# Antibody replacements against a Bradyrhizobium DUF904 protein

The target, a DUF904 domain-containing protein from Bradyrhizobium: MYKDAIIDELRQIELDVVEGEKRLAELEALLINLKRLNEDTAKVHAELEVMRKNQLDREQNRQRLLSLLHP

The starting antibody Fv, with VH and VL each numbered sequentially: VH: QVELVQSGAEVKKPGESLKISCKGSGYLFAFSDVGWVRQAPGKGLEWMGIIRPGDSDTRYSPSFQGQVTISADKSISTAYLQWSSLKASDTAMYYCARAQRTARGYAIDYWGQGTLVTVSS VL: DIALTQPASVSGSPGQSITISCTGTSSDVRFLNYISWYQQHPGKAPKLMIYEVSKRPSGVSNRFSGSKSGNTASLTISGLQAEDEADYYCSSGSSFHRYIVFGGGTKLTVL

Co-folded model of the target and the binder:
């Protein structure tokens, strides 16, 4: 009962981690482009800070759920 | 200075089409999800659906699936909510919202000012 | 699947503390780890007050605090002021399934 709920949540987290990696890669590519064009990067840096923090939080939640399955 | 500016109030008759807009500024529009929320007069907030403007990936609440179309044009930082045939029950305030992904959920940190849609015969 | 139940109304006097509850219908209390709270004055757009149970966005007074216990999340407003009179909504959802659910809302009256 609880293990099924943990497995479902873990599967959702894994997909969110993958999506977060994709969005980070896209935004990092934008940063490289803006630097090449000598354009303002402040908004991209601000968003990268937010995305990186949220991605770290997802990875930590993933580890907590894994530890509940493998005591 | 994030802003979401919506199109103006609309007065329509049943059966008419309508497309309302939400223009985002002060942030990376293509990288933040845009949601739409309905509030009927004197009622609570109802989630309608969400779009990621970067690739137009769209999800609808079951209650609104097939009832409306959510779209975006990232080149002008604008999201849309659209009806093909309005009903009197569509009379409501409609908000667009910037939905920021948290670890597993959303936080709506910025809201548009709302678009009042009145549908009457 | 998930519903959020709020009292229809609460009231308090200036200077008091009040608490608004938000109760989930699921037995999985981890769902409440993602609760956000929104304040809405009449005729205005909602405003984010609390996210992820207890986090305050920049610009929100520390008179507003959030917590959870068991199957209930709570918004507490200390030092109640006349301008706190508004509707308050709790919200939760899944970023993977990309949905949000709102509670029914609570009207706060400041007497």
């Amino acid at each position: 009962m609880y293990k099924d709920a943990i497995i479902d949540e873990l599967r959702q987290i894994e997909l969110d981690v993958v999506e977060g990696e994709k969005r980070l890669a896209e935004l990092e590519a934008l940063l490289i482009n803006l630097k090449r064009l000598n354009e303002d990067t402040a908004k991209v840096h601000a968003e990268l800070e937010v995305m990186r923090k949220n991605q770290l939080d997802r990875e930590q939640n993933r580890q907590r759920l894994l530890s509940l399955l493998h005591p | 200075q994030v802003e979401l500016v919506q199109s103006g109030a609309e007065v329509k008759k049943p059966g008419e089409s309508l497309k309302i807009s939400c223009k985002g500024s002060g942030y990376l529009f293509a990288f933040s999800d845009v949601g739409w929320v309905r509030q009927a007069p004197g009622k609570g907030l109802e989630w309608m659906g969400i779009i990621r403007p970067g690739d137009s990936d769209t999800r609808y609440s079951p209650s609104f699936q097939g009832q409306v179309t959510i779209s975006a044009d990232k080149s002008i930082s604008t999201a849309y909510l659209q009806w093909s045939s309005l009903k009197a029950s569509d009379t409501a305030m409609y908000y667009c919202a910037r939905a920021q992904r948290t670890a597993r959920g959303y936080a709506i940190d910025y809201w548009g000012q709302g678009t009042l849609v009145t549908v009457s015969s | 699947d998930i519903a959020l139940t709020q009292p229809a109304s609460v009231s308090g006097s200036p200077g008091q503390s009040i608490t608004i509850s938000c109760t989930g219908t699921s037995s999985d209390v981890r769902f409440l780890n993602y609760i956000s709270w929104y304040q809405q004055h009449p005729g205005k757009a909602p405003k984010l007050m609390i996210y992820e149970v207890s986090k305050r966005p920049s610009g929100v007074s520390n008179r507003f605090s959030g917590s959870k216990s068991g199957n209930t999340a709570s918004l507490t407003i200390s030092g109640l002021q006349a301008e706190d009179e508004a509707d308050y909504y709790c919200s939760s959802g899944s970023s993977f399934h990309r949905y949000i659910v709102f509670g029914g809302g609570t009207k706060l009256t400041v007497l």

All structures and binding changes here are computed predictions, not laboratory measurements.

## CDR-H3, CDR-H1 and CDR-L3

What happens when the starting design receives VH A103G and VH R104Y in CDR-H3?

Predicted affinity falls. Neither the starting design nor this mutant can be placed reliably on the target, so there are no contacts to explain the difference. The starting design remains the parent sequence.

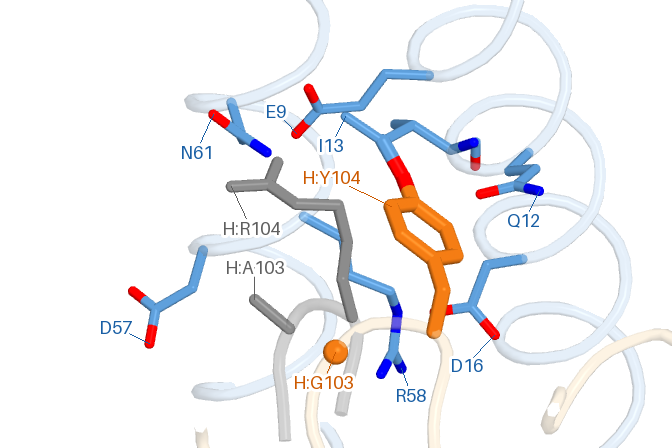
VH A103G and R104Y are shown near target E9, I13, D16 and R58, with old side chains in gray, new ones in orange and target residues in blue. The close-ups each come from a single predicted structure, whose polar contacts are dashed; the description keeps to bonds found in a majority of the models.

How does VH Y27K, in CDR-H1, compare with the parent sequence?

Predicted affinity rises sharply. With tyrosine here, the antibody has no well-defined position on the target. With lysine it settles into one, and VH K27 lies against target L30 and L34 while forming a salt bridge to target E39. Lysine plausibly suits this spot because its hydrocarbon stem can cover the helical leucines as its charged tip reaches the glutamate in the adjoining loop. This mutant becomes the parent sequence.

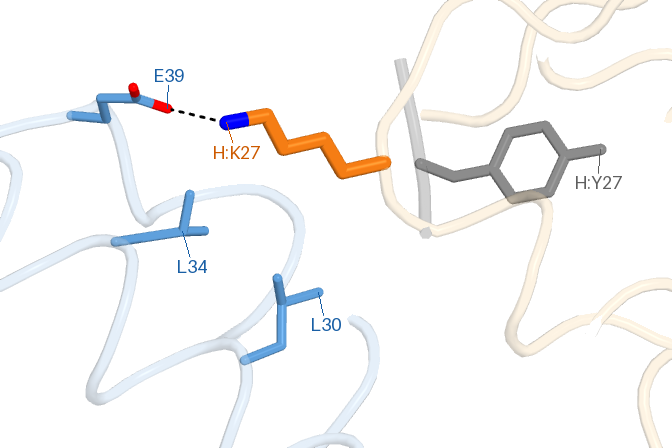
VH Y27K is shown beside target L30, L34 and E39, with the old binder laid onto the new pose.

What follows from combining VH R101K in CDR-H3 with VL F96R in CDR-L3?

The pair is predicted to be strongly deleterious. In the parent sequence, VH R101 forms a salt bridge with target D16, hydrogen bonds to that residue's backbone and rests against target E19 and R23. VL F96 lies against target Q12 and L15. The mutant has no dependable placement. Lysine keeps arginine's charge but lacks its broad hydrogen-bonding group, while VL F96R puts a charge where a nonpolar ring sat. Either could be responsible, and neither is kept.

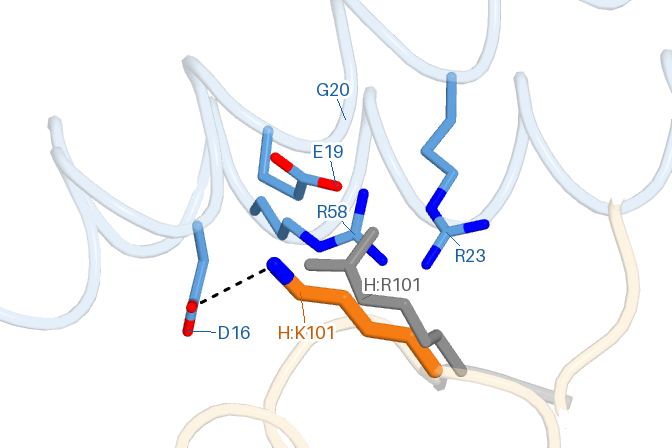
VH R101K is shown with target D16, E19, G20, R23 and R58.

What is the effect of VH R104S, further along CDR-H3?

It is predicted to be neutral. The arginine pairs with target E9 and leans on target I13, whereas serine only grazes target D16. The lost contacts look useful, but apparently add little net benefit, perhaps because a salt bridge must repay the cost of drawing its charges away from water. The parent sequence keeps VH R104.

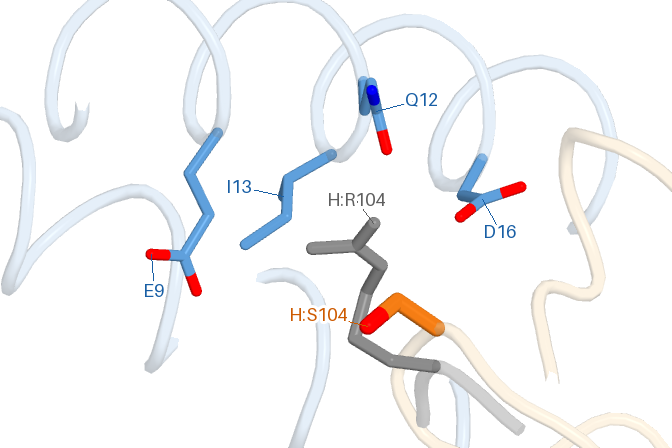
VH R104S is shown near target E9, Q12, I13 and D16.

How does the same exchange fare as VH R101S?

Predicted affinity falls steeply. Serine preserves the backbone hydrogen bond to target N54 and adds a hydrogen bond to target R58, but gives up the arginine's contacts with target D16, E19 and R23. Elsewhere, VH R52 gains a salt bridge to target E19 and VH Q100 a hydrogen bond to target E47, without making up the loss. The arginine's reach and bonding seem to outweigh its closeness to the positive target residues R23 and R58, and it stays.

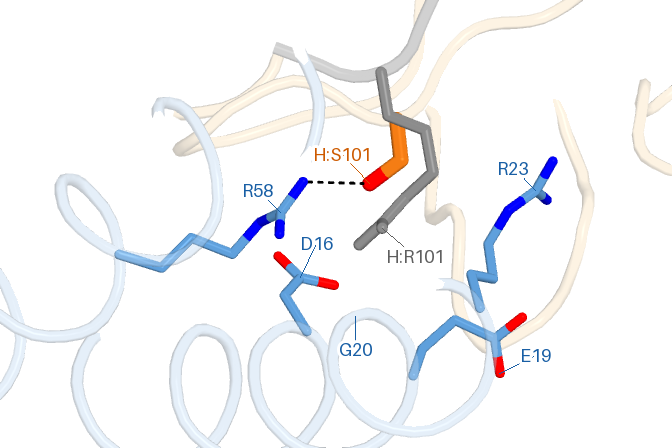
VH R101S is shown among target D16, E19, R23 and R58.

What does VH R98S do at the base of CDR-H3?

This replacement is predicted to be deleterious. The arginine forms a salt bridge with target E47, while serine makes no lasting contact. VH R101 also loses its backbone hydrogen bond to target N54, although VH A103 now touches that residue and VL R98 pairs with target E19. VH R98 may therefore help position the loop as well as supply a matching charge. The parent sequence is unchanged.

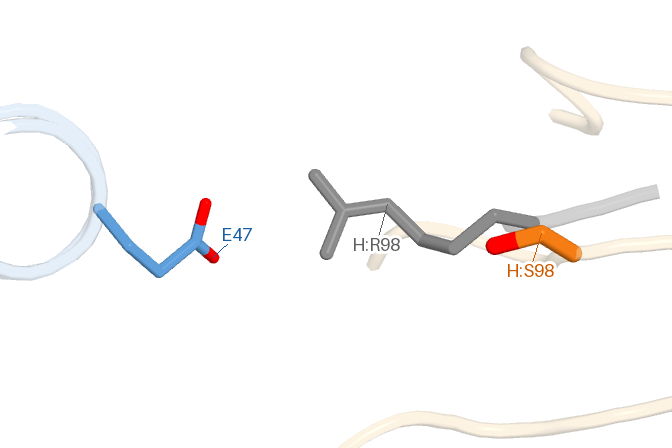
VH R98S is shown with target E47.

## CDR-H2 and the neighboring VH loops

How does predicted binding respond to VH R52Q in CDR-H2?

Predicted affinity falls by a wide margin. The arginine sits near the like charges of target K22 and R23, but it also lies along R23 and forms a salt bridge with target E26. Glutamine removes the repulsion yet only brushes target E19 and R23. VH F31 gains a backbone hydrogen bond to target R23, while VH R101 loses its hold on target D16 and E19. The cost probably combines local losses with this disturbance of CDR-H3, and the mutant is set aside.

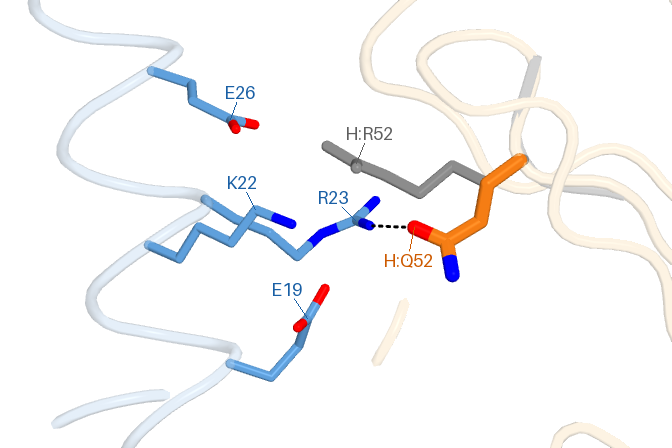
VH R52Q is shown beside target E19, K22, R23 and E26.

What comes of VH T102S, which removes a methyl group from CDR-H3?

The change is predicted to be highly deleterious. The threonine hydrogen bonds to target R58 through its backbone, which serine could also do, yet the mutant has no reliable binding position. The contacts do not explain this. One possibility is that threonine's branched side chain helps hold the loop in shape. VH T102 is retained.

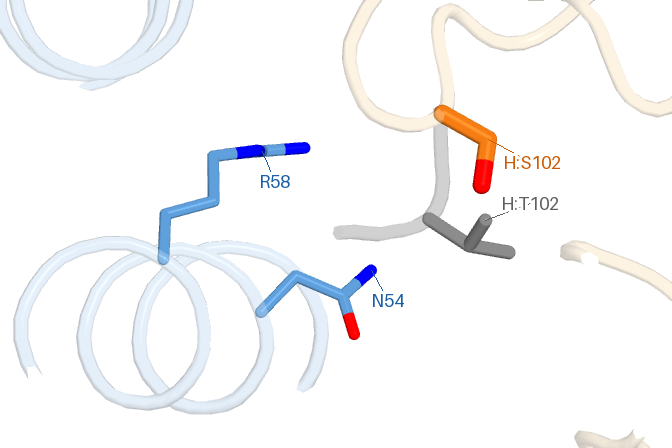
VH T102S is shown near target N54 and R58.

What happens with aromatic residues in both CDR-H1 and CDR-H3, as VH K27F and VH R104Y?

Predicted affinity falls greatly. In the parent sequence, VH K27 contacts target L30, L34 and E39, and VH R104 contacts target E9 and I13. Neither ring can form a salt bridge, and the mutant's placement becomes uncertain. The earlier result for VH Y27K casts suspicion on the loss of lysine, but this pair does not separate the effects. Neither replacement is carried forward.

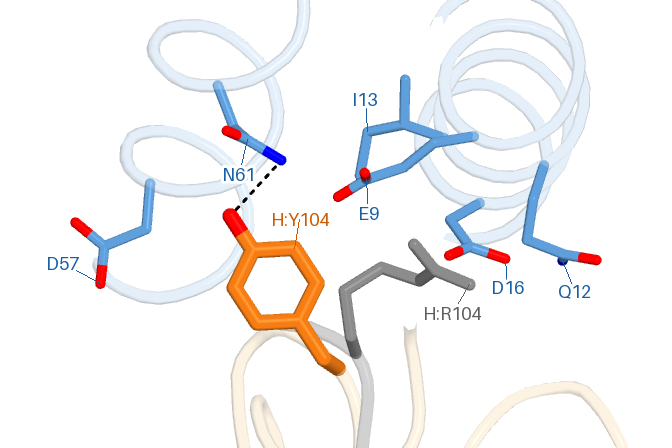
VH R104Y is shown with target E9, Q12, I13, D16, D57 and N61.

How does the combination of VH D33S and VH R101P fare?

It is predicted to be severely deleterious. VH D33, in CDR-H1, normally forms a salt bridge with target R23, and VH R101 forms one with target D16. The mutant removes both charges and no longer takes up a clear position on the target. Proline could also distort the CDR-H3 backbone, though the share of each replacement is unknown. The parent sequence stands.

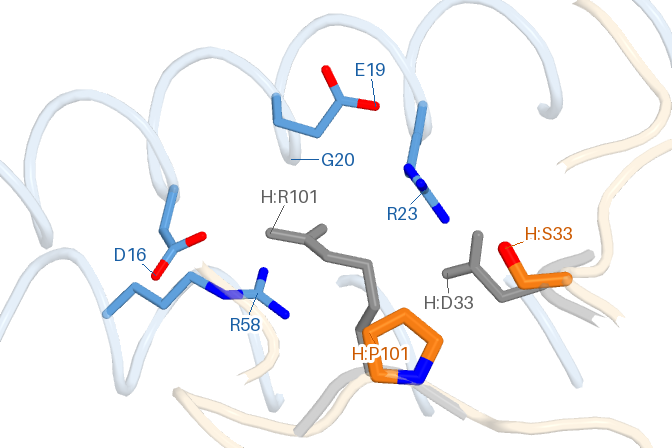
VH R101P and D33S are shown near target D16, E19, R23 and R58, with the mutant laid onto the parent sequence's pose.

What is the result of VH G54K in CDR-H2?

Predicted affinity rises. Glycine has no persistent contact with the target, whereas lysine lies against target E26 and forms a salt bridge with it. Some CDR-H1 packing is lost, between VH K27 and target L34 and between VH L28 and target V44. Fuller engagement of the glutamate appears to be worth more, and this mutant becomes the parent sequence.

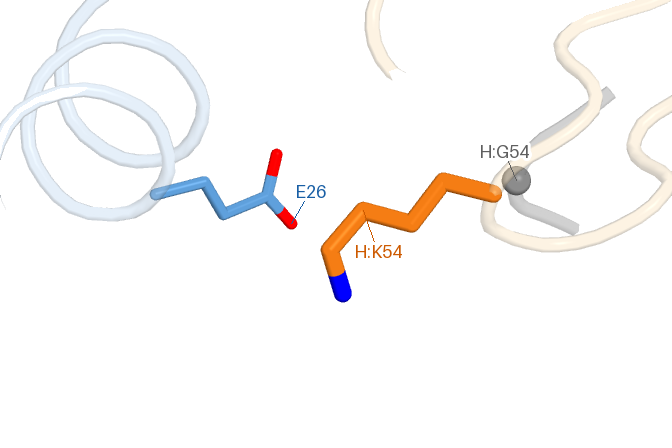
VH G54K is shown next to target E26.

What happens when that loop then receives VH R52Y and VH K54S together?

The pair is predicted to be beneficial. Both positions trade salt bridges with target E26 for hydrogen bonds to it. The tyrosine ring rests on target R23 and E26 without bringing a positive charge near target K22 and R23. In CDR-H3, VH R104 gains a hydrogen bond to target Q12 and a salt bridge to target D16.

A reasonable reading is that tyrosine relieves repulsion while preserving the packing and glutamate contact that VH R52Q gave up. Neither replacement is tested alone, however, so the credit belongs to the pair. Both enter the parent sequence.

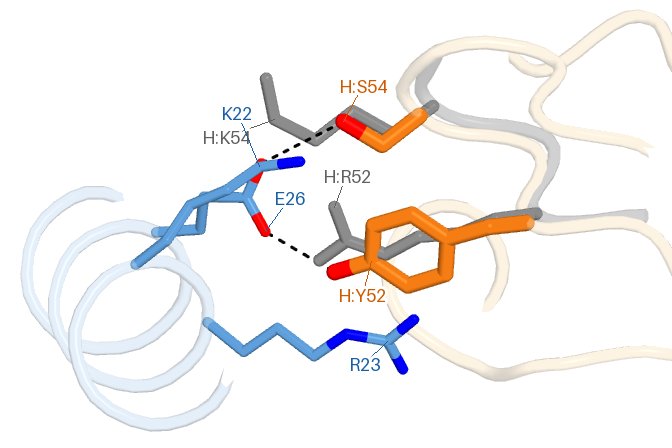
VH R52Y and K54S are shown with target K22, R23 and E26.

## The basic side chains of CDR-H3, CDR-H1 and CDR-L1

With this CDR-H2 in place, what does VH R101G do?

Predicted affinity falls. Glycine makes backbone hydrogen bonds to target N54 and R58, but has no side chain to reach target D16, E19 or R23. Hydrogen bonds also disappear between VH S54 and target E26, VH A103 and target R58, and VH R104 and target Q12. VL R98 gains a salt bridge to target E19, while VH R104 ends up near the like charge of target R64. As with serine, backbone bonding seems unable to stand in for the arginine, which is kept.

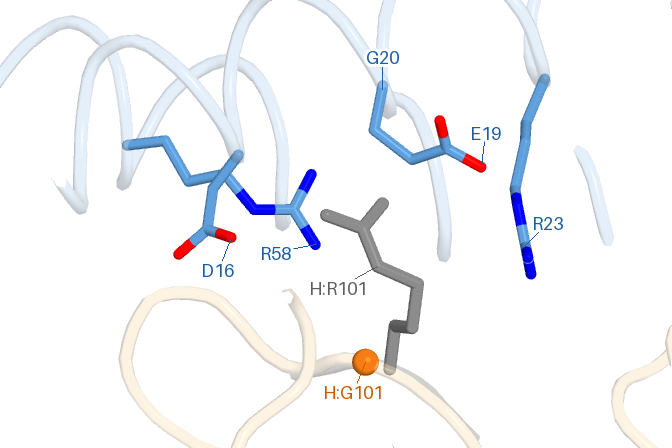
VH R101G is shown near target D16, E19, G20, R23 and R58.

How does VH R104S behave in the current parent sequence?

Predicted affinity is essentially unchanged. The arginine now forms salt bridges with target E9 and D16, hydrogen bonds to target Q12 and touches target I13. Serine makes only glancing contact with target I13, D16 and N61. The contacts alone would suggest a loss, so a well-connected side chain is not necessarily an important one. The parent sequence stays as it is.

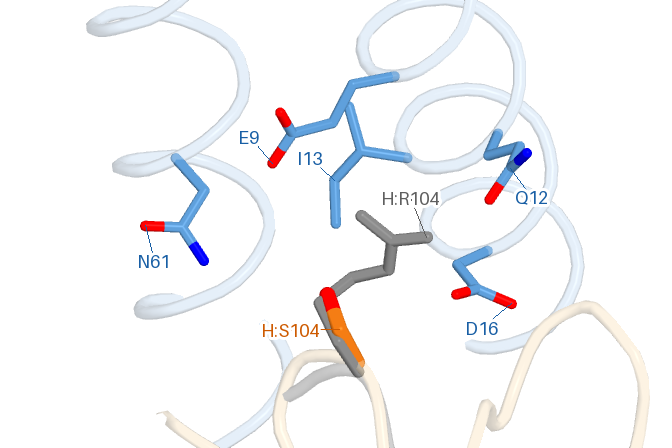
VH R104S is shown beside target E9, Q12, I13, D16 and N61.

What is the outcome of pairing VH K27Y with VH R101Q?

Together they are predicted to be deleterious. Tyrosine gives up the lysine's contacts with target L30 and E39 and merely skims target K43. Glutamine keeps the packing against target R23 and the backbone hydrogen bond to target N54, but loses target D16 and E19. VH L28 regains contact with target V44, while the links from VH R98 to target E47, VH R104 to target Q12 and VL R30 to target E9 are lost. Earlier mutants suggest that both replacements could contribute, and neither is adopted.

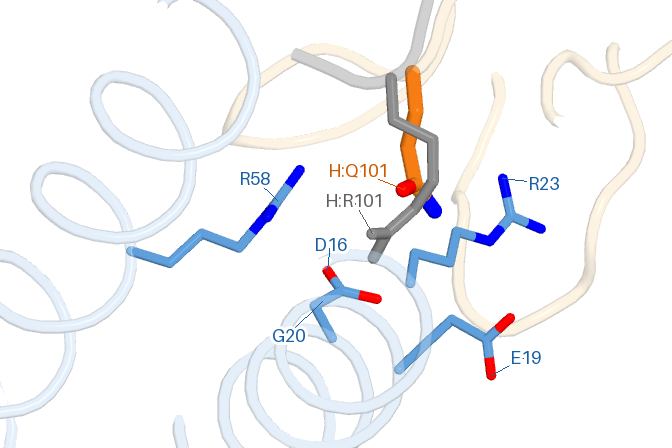
VH R101Q is shown among target D16, E19, R23 and R58.

What does VL R30N do in CDR-L1?

This replacement is predicted to be neutral. The arginine's salt bridges to target D8 and E9 give way to a hydrogen bond from asparagine to E9, and VL D28 now lies near that same negative charge. A polar contact may be enough near this end of the target helix. The parent sequence retains VL R30.

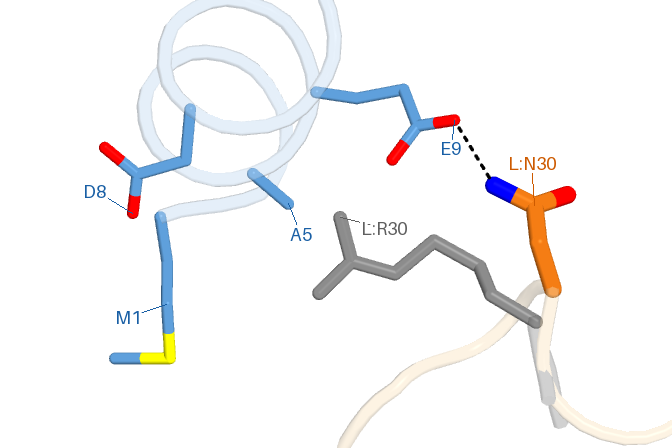
VL R30N is shown with target M1, A5, D8 and E9.

## The whole interface

The best design overall carries VH Y27K, R52Y and G54S, and its predicted affinity is far above that of the starting design.

Its sequence is: VH: QVELVQSGAEVKKPGESLKISCKGSGKLFAFSDVGWVRQAPGKGLEWMGIIYPSDSDTRYSPSFQGQVTISADKSISTAYLQWSSLKASDTAMYYCARAQRTARGYAIDYWGQGTLVTVSS VL: DIALTQPASVSGSPGQSITISCTGTSSDVRFLNYISWYQQHPGKAPKLMIYEVSKRPSGVSNRFSGSKSGNTASLTISGLQAEDEADYYCSSGSSFHRYIVFGGGTKLTVL

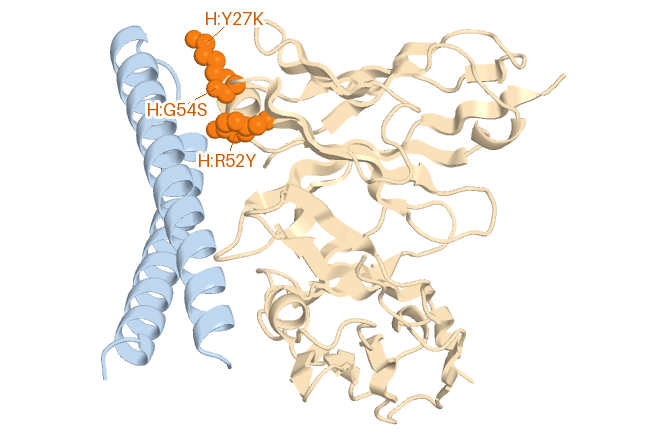
The final complex is shown with the target in pale blue, the binder in pale orange and the side chains that differ from the start as orange spheres.

The predictions favor a binder that meets this helical, highly charged surface mainly through its VH loops. In CDR-H1 they favor lysine at VH 27, lying over target L30 and reaching target E39. In CDR-H3 they favor arginine at VH 101 for target D16, arginine at VH 98 for target E47, and threonine at VH 102. In CDR-H2, the preferred combination is tyrosine at VH 52 with serine at VH 54, uncharged residues that together cover target R23 and hydrogen bond to target E26.

VH D33 pairs with target R23, and VL F96 rests against target Q12 and L15. Both are sensible to keep, although each is replaced only alongside VH R101. There is more freedom at VH 104 and VL 30, which accept serine and asparagine respectively with little predicted change.

The predictions argue against an aromatic residue at VH 27, glutamine at VH 52 and shorter side chains at VH 98 or 101. They also discourage treating a small chemical change as a safe one, since even serine at VH 102 carries a large predicted cost.